# Substitutions in a nanobody against 4-carboxymuconolactone decarboxylase

Let's begin with a glutamate. It sits where a helix gives way to a short tail, beside a patch of leucine and arginine side chains, on our target, bacterial 4-carboxymuconolactone decarboxylase. Our binder is a nanobody with three binding loops, CDR1 to CDR3. All structures and binding effects here are computed predictions, not measurements.

Here is the target: MQTRREVLGDEHVDRATATATSFGRPWQEFITRYAWGGAWSRPGLDRRTRSAITLAALISMRAENEIGMHVRAALRNGLSVEEITEVFIHTAIYAGVPASNSAFAVARRVLQEEGAID

And here is the starting nanobody: EVQLVESGGGLVQPGRSLTLSCAASGFTNFVKHAGWYRQAPGKQRELVALIRFGNIDYADSVKGRFTISRDNAKNSIYLQMNSLRPEDTALYYCAKITVRLSGTSFSPKYYWGQGTQVTVSS

Computed backbone of the complex, before any changes:
């Protein structure tokens, strides 16, 4: 749970926890143990790099529901707006321009909401 | 309309402490992308402390002596300056930093306050 809060932020985690139901509890327990405890907490790769990899993967999978959350996480992990943009550009080389273009639209909205761009 | 108002500057003796405040209006999430800069007479404006979304950077010359903090409810940031030295004498500016996307370019955009003078002398 601590690693999840450090990456996604307390506000996001509190909202997810507050809306959890008995149906969603097994999934939340799996995500906490497998993703956050199993991968994100590992010392072999820093959080900045893990964030960049995550964005590239989500763009490539067209997982638009998750891209916004991970743009915020990237800022929290220390990526600049410019560095986040470079991830999207580089990913387009391998995943295609339409995937990255859709991701830019999500990112622009989130970055404006967070006050990182005008 | 956007505005940054610094306060808390003054004349102090070496070794003493001072707290600067900056209140902002008209900015979204000011305390996530804000910091303190200073400019001594005849020198360029330099970074003192910066908040970047939850990460904090300090100039090497102030590490361990200065602490930046924030209060989101008051839309304000603060600079606690301990163990002040004559070399800390400067006009201290509050800043909000965004990235301007203009056409195909990225450039930083700074919003500055008017500054508050800090003078450290015996």
């Amino acid at each position: 749970m601590q690693t999840r809060r450090e990456v996604l932020g307390d506000e996001h985690v509190d909202r997810a926890t507050a809306t959890a139901t008995s149906f969603g509890r097994p999934w939340q327990e799996f995500i906490t143990r497998y993703a956050w405890g199993g991968a994100w907490s590992r010392p072999g790769l820093d959080r900045r790099t893990r964030s960049a990899i995550t964005l590239a993967a989500l763009i490539s999978m067209r997982a638009e529901n998750e891209i916004g959350m991970h743009v915020r996480a990237a800022l929290r992990n220390g990526l600049s707006v410019e560095e986040i943009t470079e991830v999207f550009i580089h990913t387009a080389i391998y995943a295609g321009v339409p995937a990255s273009n859709s991701a830019f639209a999500v990112a622009r909205r989130v970055l404006q909401e967070e006050g990182a761009i005008d | 309309e956007v505005q940054l108002v610094e306060s808390g500057g003054g004349l102090v003796q070496p070794g003493r402490s001072l707290t600067l405040s900056c209140a902002a209006s008209g900015f979204t999430n000011f305390v996530k992308h804000a910091g303190w800069y200073r400019q001594a007479p005849g020198k360029q404006r330099e970074l003192v402390a910066l908040i970047r979304f939850g990460n904090i950077d300090y100039a090497d010359s102030v590490k361990g002596r200065f602490t930046i903090s924030r209060d989101n409810a008051k839309n304000s940031i603060y600079l606690q300056m301990n163990s002040l030295r004559p070399e800390d004498t400067a006009l201290y500016y509050c800043a909000k930093i965004t990235v301007r996307l203009s056409g195909t370019s990225f450039s930083p955009k700074y919003y500055w306050g008017q500054g508050t003078q800090v003078t450290v002398s015996s």

Numbering runs sequentially along each chain, without an antibody scheme. We compare each mutant with the working design, the best one so far.

## N29H

We start in CDR1, where the binder's Asn29 hydrogen-bonds to the backbone of target Glu113 and rests against Glu114. The N29H mutant is expected to bind about as well as the working design. Histidine keeps the bond and also touches target Glu113 and Gly115, while hydrogen bonds elsewhere are both gained and lost. Asn29 stays.

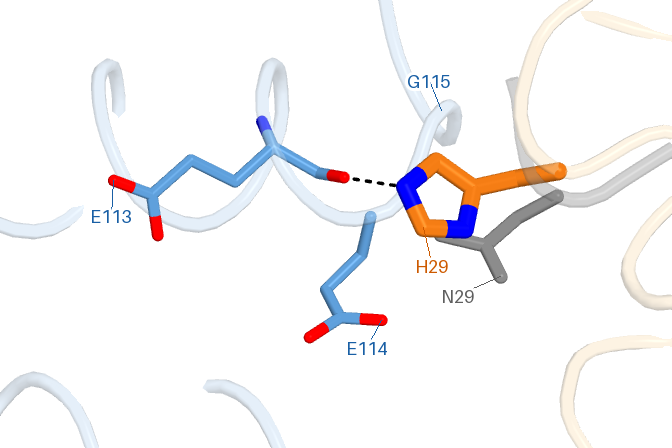
N29H, with the old side chain gray, the new one orange, and target Glu113, Glu114 and Gly115 blue. These views use one predicted model apiece and draw its polar contacts as dashes; some don't hold up in repeat predictions, and the text doesn't count them.

## F53R

In CDR2, the binder's Phe53 lies against target Arg72, Leu75, Arg76 and Glu114. With F53R, predicted affinity is diminished. The mutant cannot be placed reliably on the target, so we have no contacts to interpret, and we keep phenylalanine.

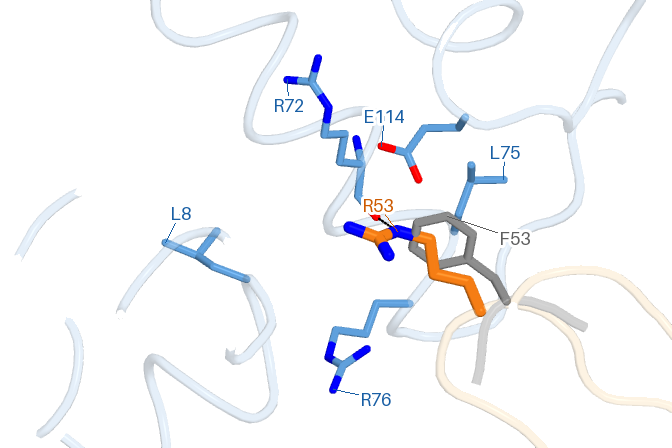
F53R with target Arg72, Leu75, Arg76 and Glu114.

## T28K

The binder's Thr28, in CDR1, only grazes target residues Gln112 to Gly115. Computationally, the nanobody carrying T28K binds comparably to the working design. Lysine is just as peripheral, which probably explains why its charge gains nothing from the nearby glutamates. Thr28 stays.

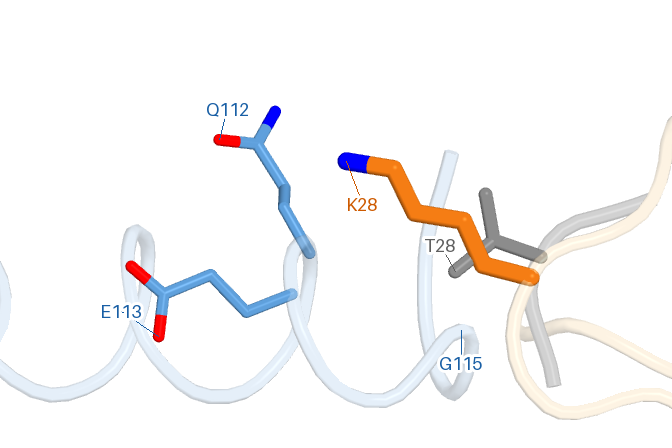
T28K with target Gln112, Glu113 and Gly115.

## R52F

The binder's Arg52, in CDR2, has no lasting contact with the target. R52F is predicted to leave complex formation unaffected. Phenylalanine finds no partner either, and small rearrangements at binder positions 32, 33 and 53 seem to cancel out. We keep arginine.

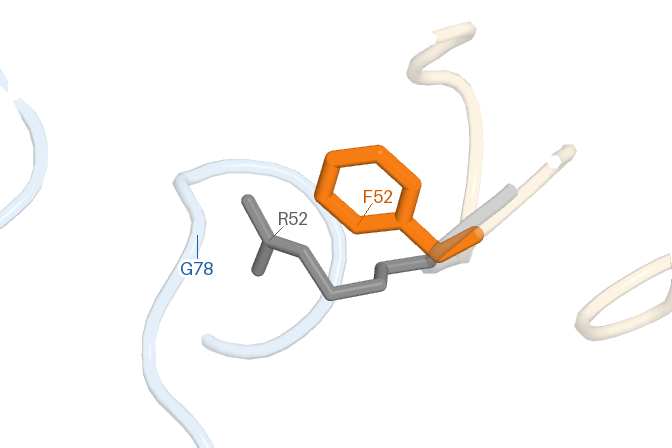
R52F with target Gly78.

## V99T

Now to CDR3, where the binder's Val99 touches target Val81 and forms a backbone-to-backbone hydrogen bond with Ala116. V99T is predicted to produce far tighter binding, and it enters the working design.

Threonine, similar in shape but carrying a hydroxyl, keeps both contacts. Elsewhere, binder Tyr111 settles against target Asp118, binder Phe53 trades target Arg76 for Ala116, and binder His33 lets go of target Glu114 and Ala116. These shifts do not clearly explain so large a gain.

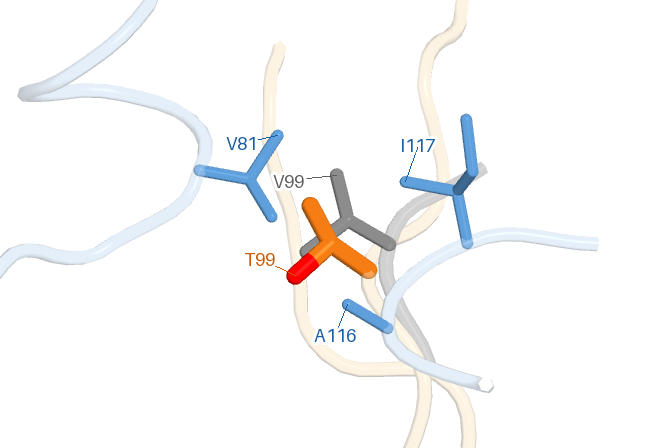
V99T with target Val81, Ala116 and Ile117.

## H33F

The binder's His33, in CDR1, now has no consistent target partner. The H33F mutant is predicted to bind more avidly than the working design, so we carry it forward.

The new ring nestles against target Leu75, Gly115 and Ala116. Binder Phe53 leaves target Ala116 and engages Arg72, Arg76 and Glu114, while binder Tyr111 loses its packing against target Asp118. Leucine, glycine and alanine have no polar side chains to satisfy a histidine, so a nonpolar ring plausibly suits them better.

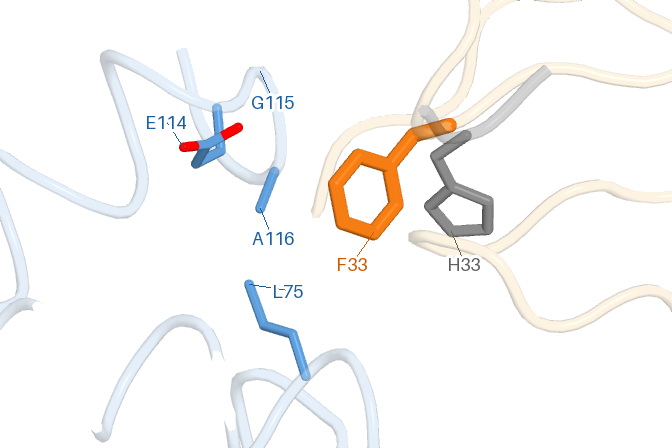
H33F with target Leu75, Glu114, Gly115 and Ala116.

## K32N

Next door, the binder's Lys32 forms a salt bridge with our opening glutamate, target Glu114. With K32N, predicted affinity improves, and this substitution joins V99T and H33F.

Asparagine hydrogen-bonds to both the side chain and the backbone of Glu114. Why might that beat a charge pair? An exposed salt bridge competes with water and ties down a long, flexible lysine, whereas a short amide may hold the glutamate at less cost.

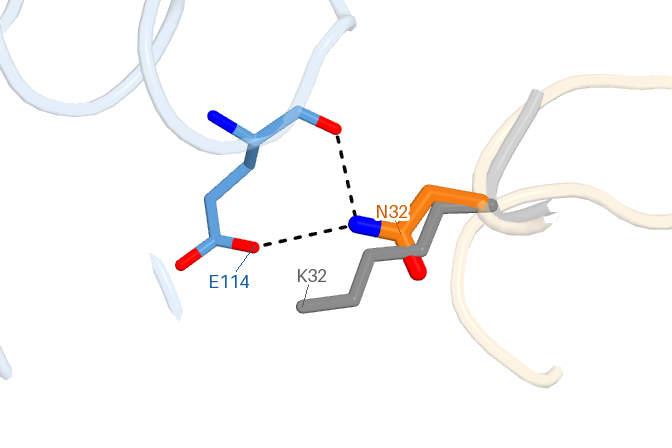
K32N with target Glu114.

## F53D

Back in CDR2, the binder's Phe53 covers target Arg72, Leu75, Arg76 and Glu114. Computationally, the F53D mutant binds far less favorably than the working design.

Aspartate does form a salt bridge with target Arg76, but it also brings a negative charge close to Glu114, and the nanobody shifts position. The bridge apparently cannot repay that repulsion and the loss of the ring. Phe53 stays.

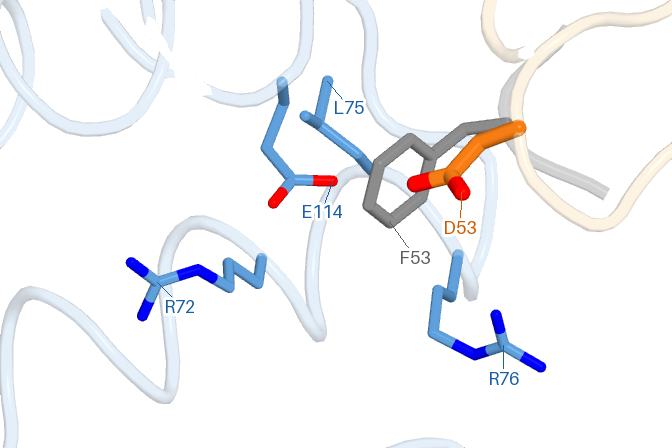
F53D with target Arg72, Leu75, Arg76 and Glu114.

## T28V

In the current working design, the binder's Thr28 rests on target Glu113. T28V is expected to disfavor complex formation. Valine loses that contact and merely brushes target Asp118. The two side chains are nearly the same size, so the missing hydroxyl may matter. We keep threonine.

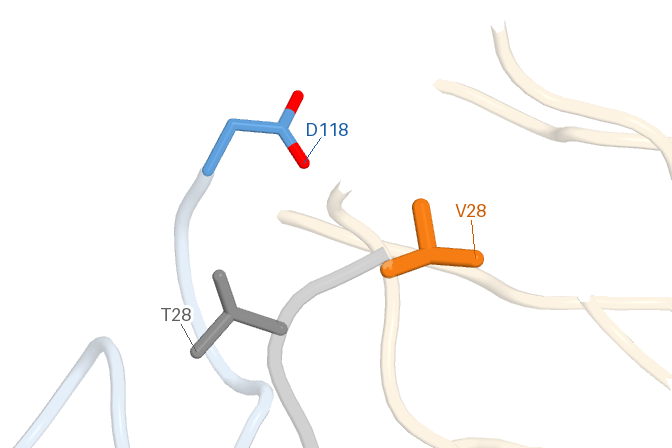
T28V with target Asp118, the old binder laid onto the new pose.

## T28L

Now leucine replaces the same binder threonine beside target Glu113. T28L is predicted to produce far looser binding, and we set it aside.

Leucine also leaves Glu113 and scarcely reaches target Asp118. Binder Phe27, Asn29 and Val31 find new contacts, but Asn29 stops resting on target Glu114, and binder Phe33 loses target Leu75 and Gly115. The cost probably comes from a disturbance spreading along CDR1.

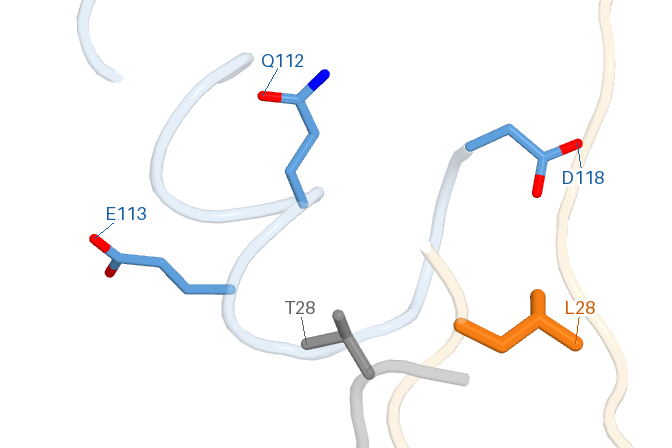
T28L with target Gln112, Glu113 and Asp118.

## F53R revisited

We return to F53R, now alongside K32N, H33F and V99T, replacing the ring that lies on target Arg72, Leu75, Arg76 and Glu114. This mutant is predicted to bind less avidly than the working design.

Arginine keeps all those partners except Arg72 and forms a salt bridge with Glu114, but its charge sits near that of target Arg76. Its long chain may preserve packing that aspartate cannot, yet either charge meets a like charge here. Phenylalanine remains.

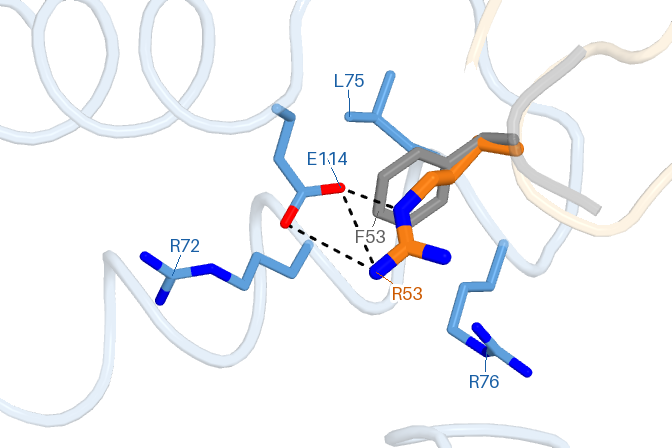
F53R with target Arg72, Leu75, Arg76 and Glu114.

## T98F

In CDR3, the binder's Thr98 touches target Ile117 and Asp118 and hydrogen-bonds to the latter. With T98F, predicted affinity is retained. The ring spreads over target Gly115, Ile117 and Asp118, perhaps offsetting the hydrogen bonds that Asp118 loses with binder positions 98 and 111. Thr98 stays.

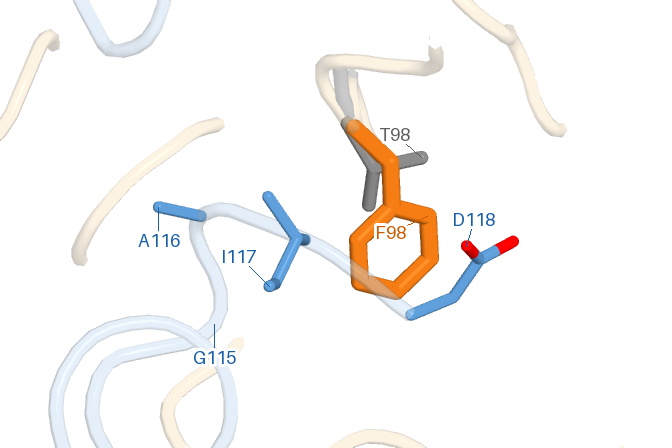
T98F with target Gly115, Ala116, Ile117 and Asp118.

## I97D

The neighboring binder residue, Ile97, hardly reaches target Gly115. Computationally, the I97D mutant binds less favorably than the working design. Aspartate makes equally little contact, but binder Thr98 loses its hold on target Ile117 and Asp118. Isoleucine may help position the loop, and we keep it.

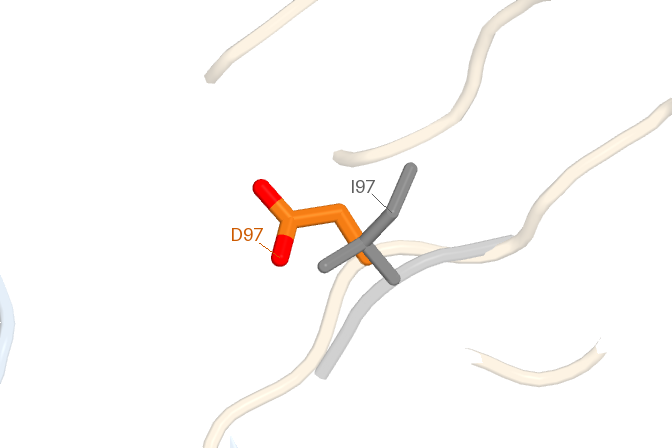
I97D, with no target residue close enough to be drawn.

## T98I

Consider the binder's Thr98 again, lying against target Ile117 and hydrogen-bonded to Asp118. T98I is expected to leave complex formation unaffected.

Isoleucine touches target Ala116 and Asp118. The hydrogen bonds from binder positions 98 and 111 disappear again, while binder Arg100 gains a salt bridge with Asp118. The target's tail seems open to several arrangements, and the working design is unchanged.

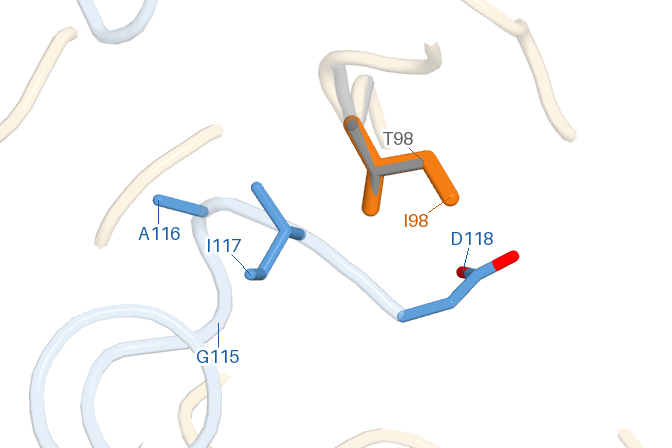
T98I with target Gly115, Ala116, Ile117 and Asp118.

## T28W

Here tryptophan replaces the binder's Thr28, which leans on target Glu113. T28W is expected to produce looser binding, so threonine stays.

The large ring only skims target Gln112, Glu113 and Gly115. Binder Phe53 and Phe106 gain contacts, but Phe33 comes away from target Leu75, Gly115 and Ala116. As with leucine, an unsettled CDR1 is a plausible cause.

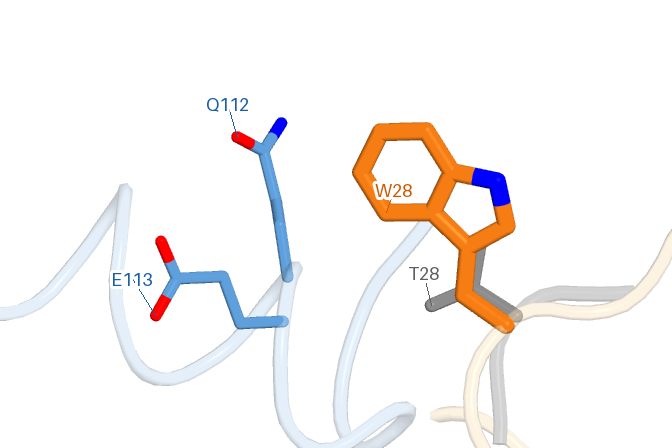
T28W with target Gln112 and Glu113.

## T28K revisited

What about T28K, now that the binder's Thr28 contacts target Glu113? This mutant is predicted to bind about as well as the working design. Lysine preserves the contact, and binder Thr98 adds one with target Ala116. Since lysine is long and valine small, polarity seems to matter more here than size. We stay with threonine.

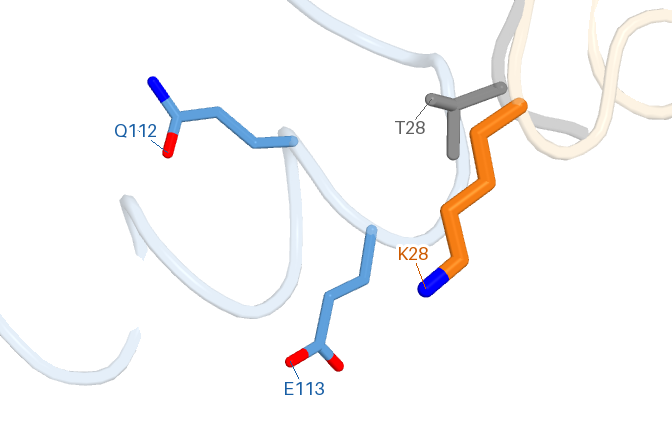
T28K with target Gln112 and Glu113.

## T99L

The binder's Thr99 sits against target Val81, its backbone bonded to that of Ala116. With T99L, predicted affinity is diminished. Both contacts survive, and binder Phe106 also reaches Val81, so the contacts do not explain the loss. Leucine may simply fit less comfortably, and Thr99 stays.

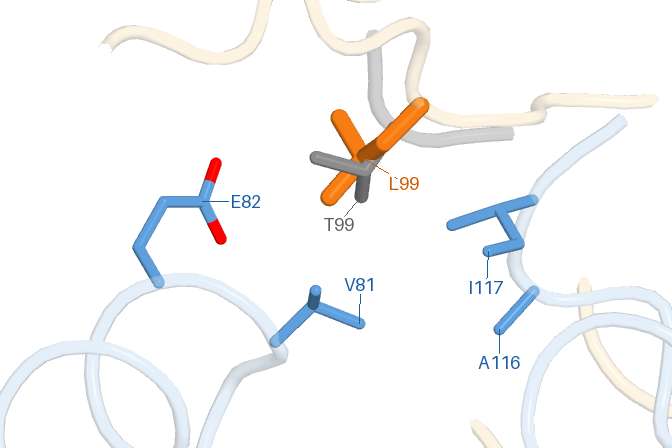
T99L with target Val81, Glu82, Ala116 and Ile117.

## T99V

T99V restores the binder's original valine where threonine meets target Val81 and Ala116. Computationally, this mutant binds comparably to the working design, with the same contacts, so threonine remains.

Notice the tension: V99T brings a large predicted gain, yet reversing it costs nothing evident. The intervening CDR1 substitutions may have changed its importance, or the predictions may be variable. We cannot confidently credit the hydroxyl.

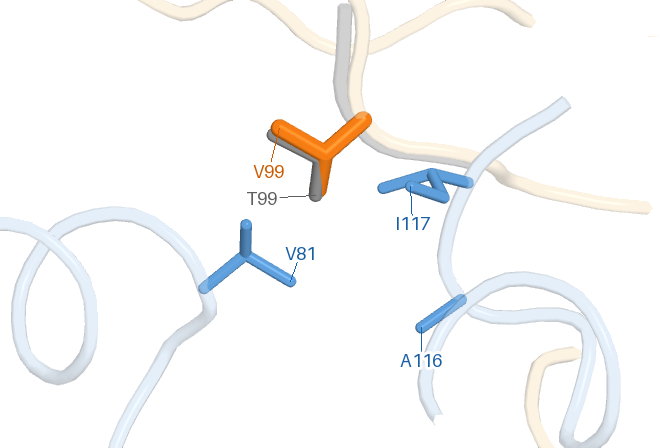
T99V with target Val81, Ala116 and Ile117.

## K32N, H33F and V99T together

The best design overall carries these three substitutions. It is predicted to bind far better than the starting nanobody, with moderate confidence in the modeled interface.

Here is its sequence: EVQLVESGGGLVQPGRSLTLSCAASGFTNFVNFAGWYRQAPGKQRELVALIRFGNIDYADSVKGRFTISRDNAKNSIYLQMNSLRPEDTALYYCAKITTRLSGTSFSPKYYWGQGTQVTVSS

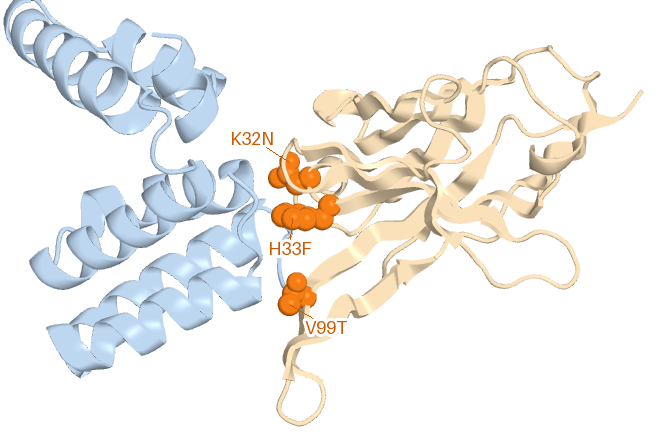
The whole complex, with the target pale blue, the binder pale orange, and the K32N, H33F and V99T side chains as orange spheres.

So what does this target want? The predictions favor nonpolar rings at binder positions 33 and 53, around target Leu75, and a short amide at 32 that holds target Glu114 by both side chain and backbone. They favor compact threonine or valine at 99, against target Val81, and a polar residue at 28, beside target Glu113. Binder Asn29, Asn55 and Lys96 bond to the target's backbone, Phe106 covers target Glu82 and Thr85, and Tyr111 bonds to target Asp118. Binder positions 29, 52 and 98 tolerate the substitutions tried.

The predictions argue against a charge at binder position 53, hydrophobic side chains at 28, leucine at 99 and aspartate at 97. For all its charged residues, this site appears to reward close packing and well-placed hydrogen bonds more than salt bridges.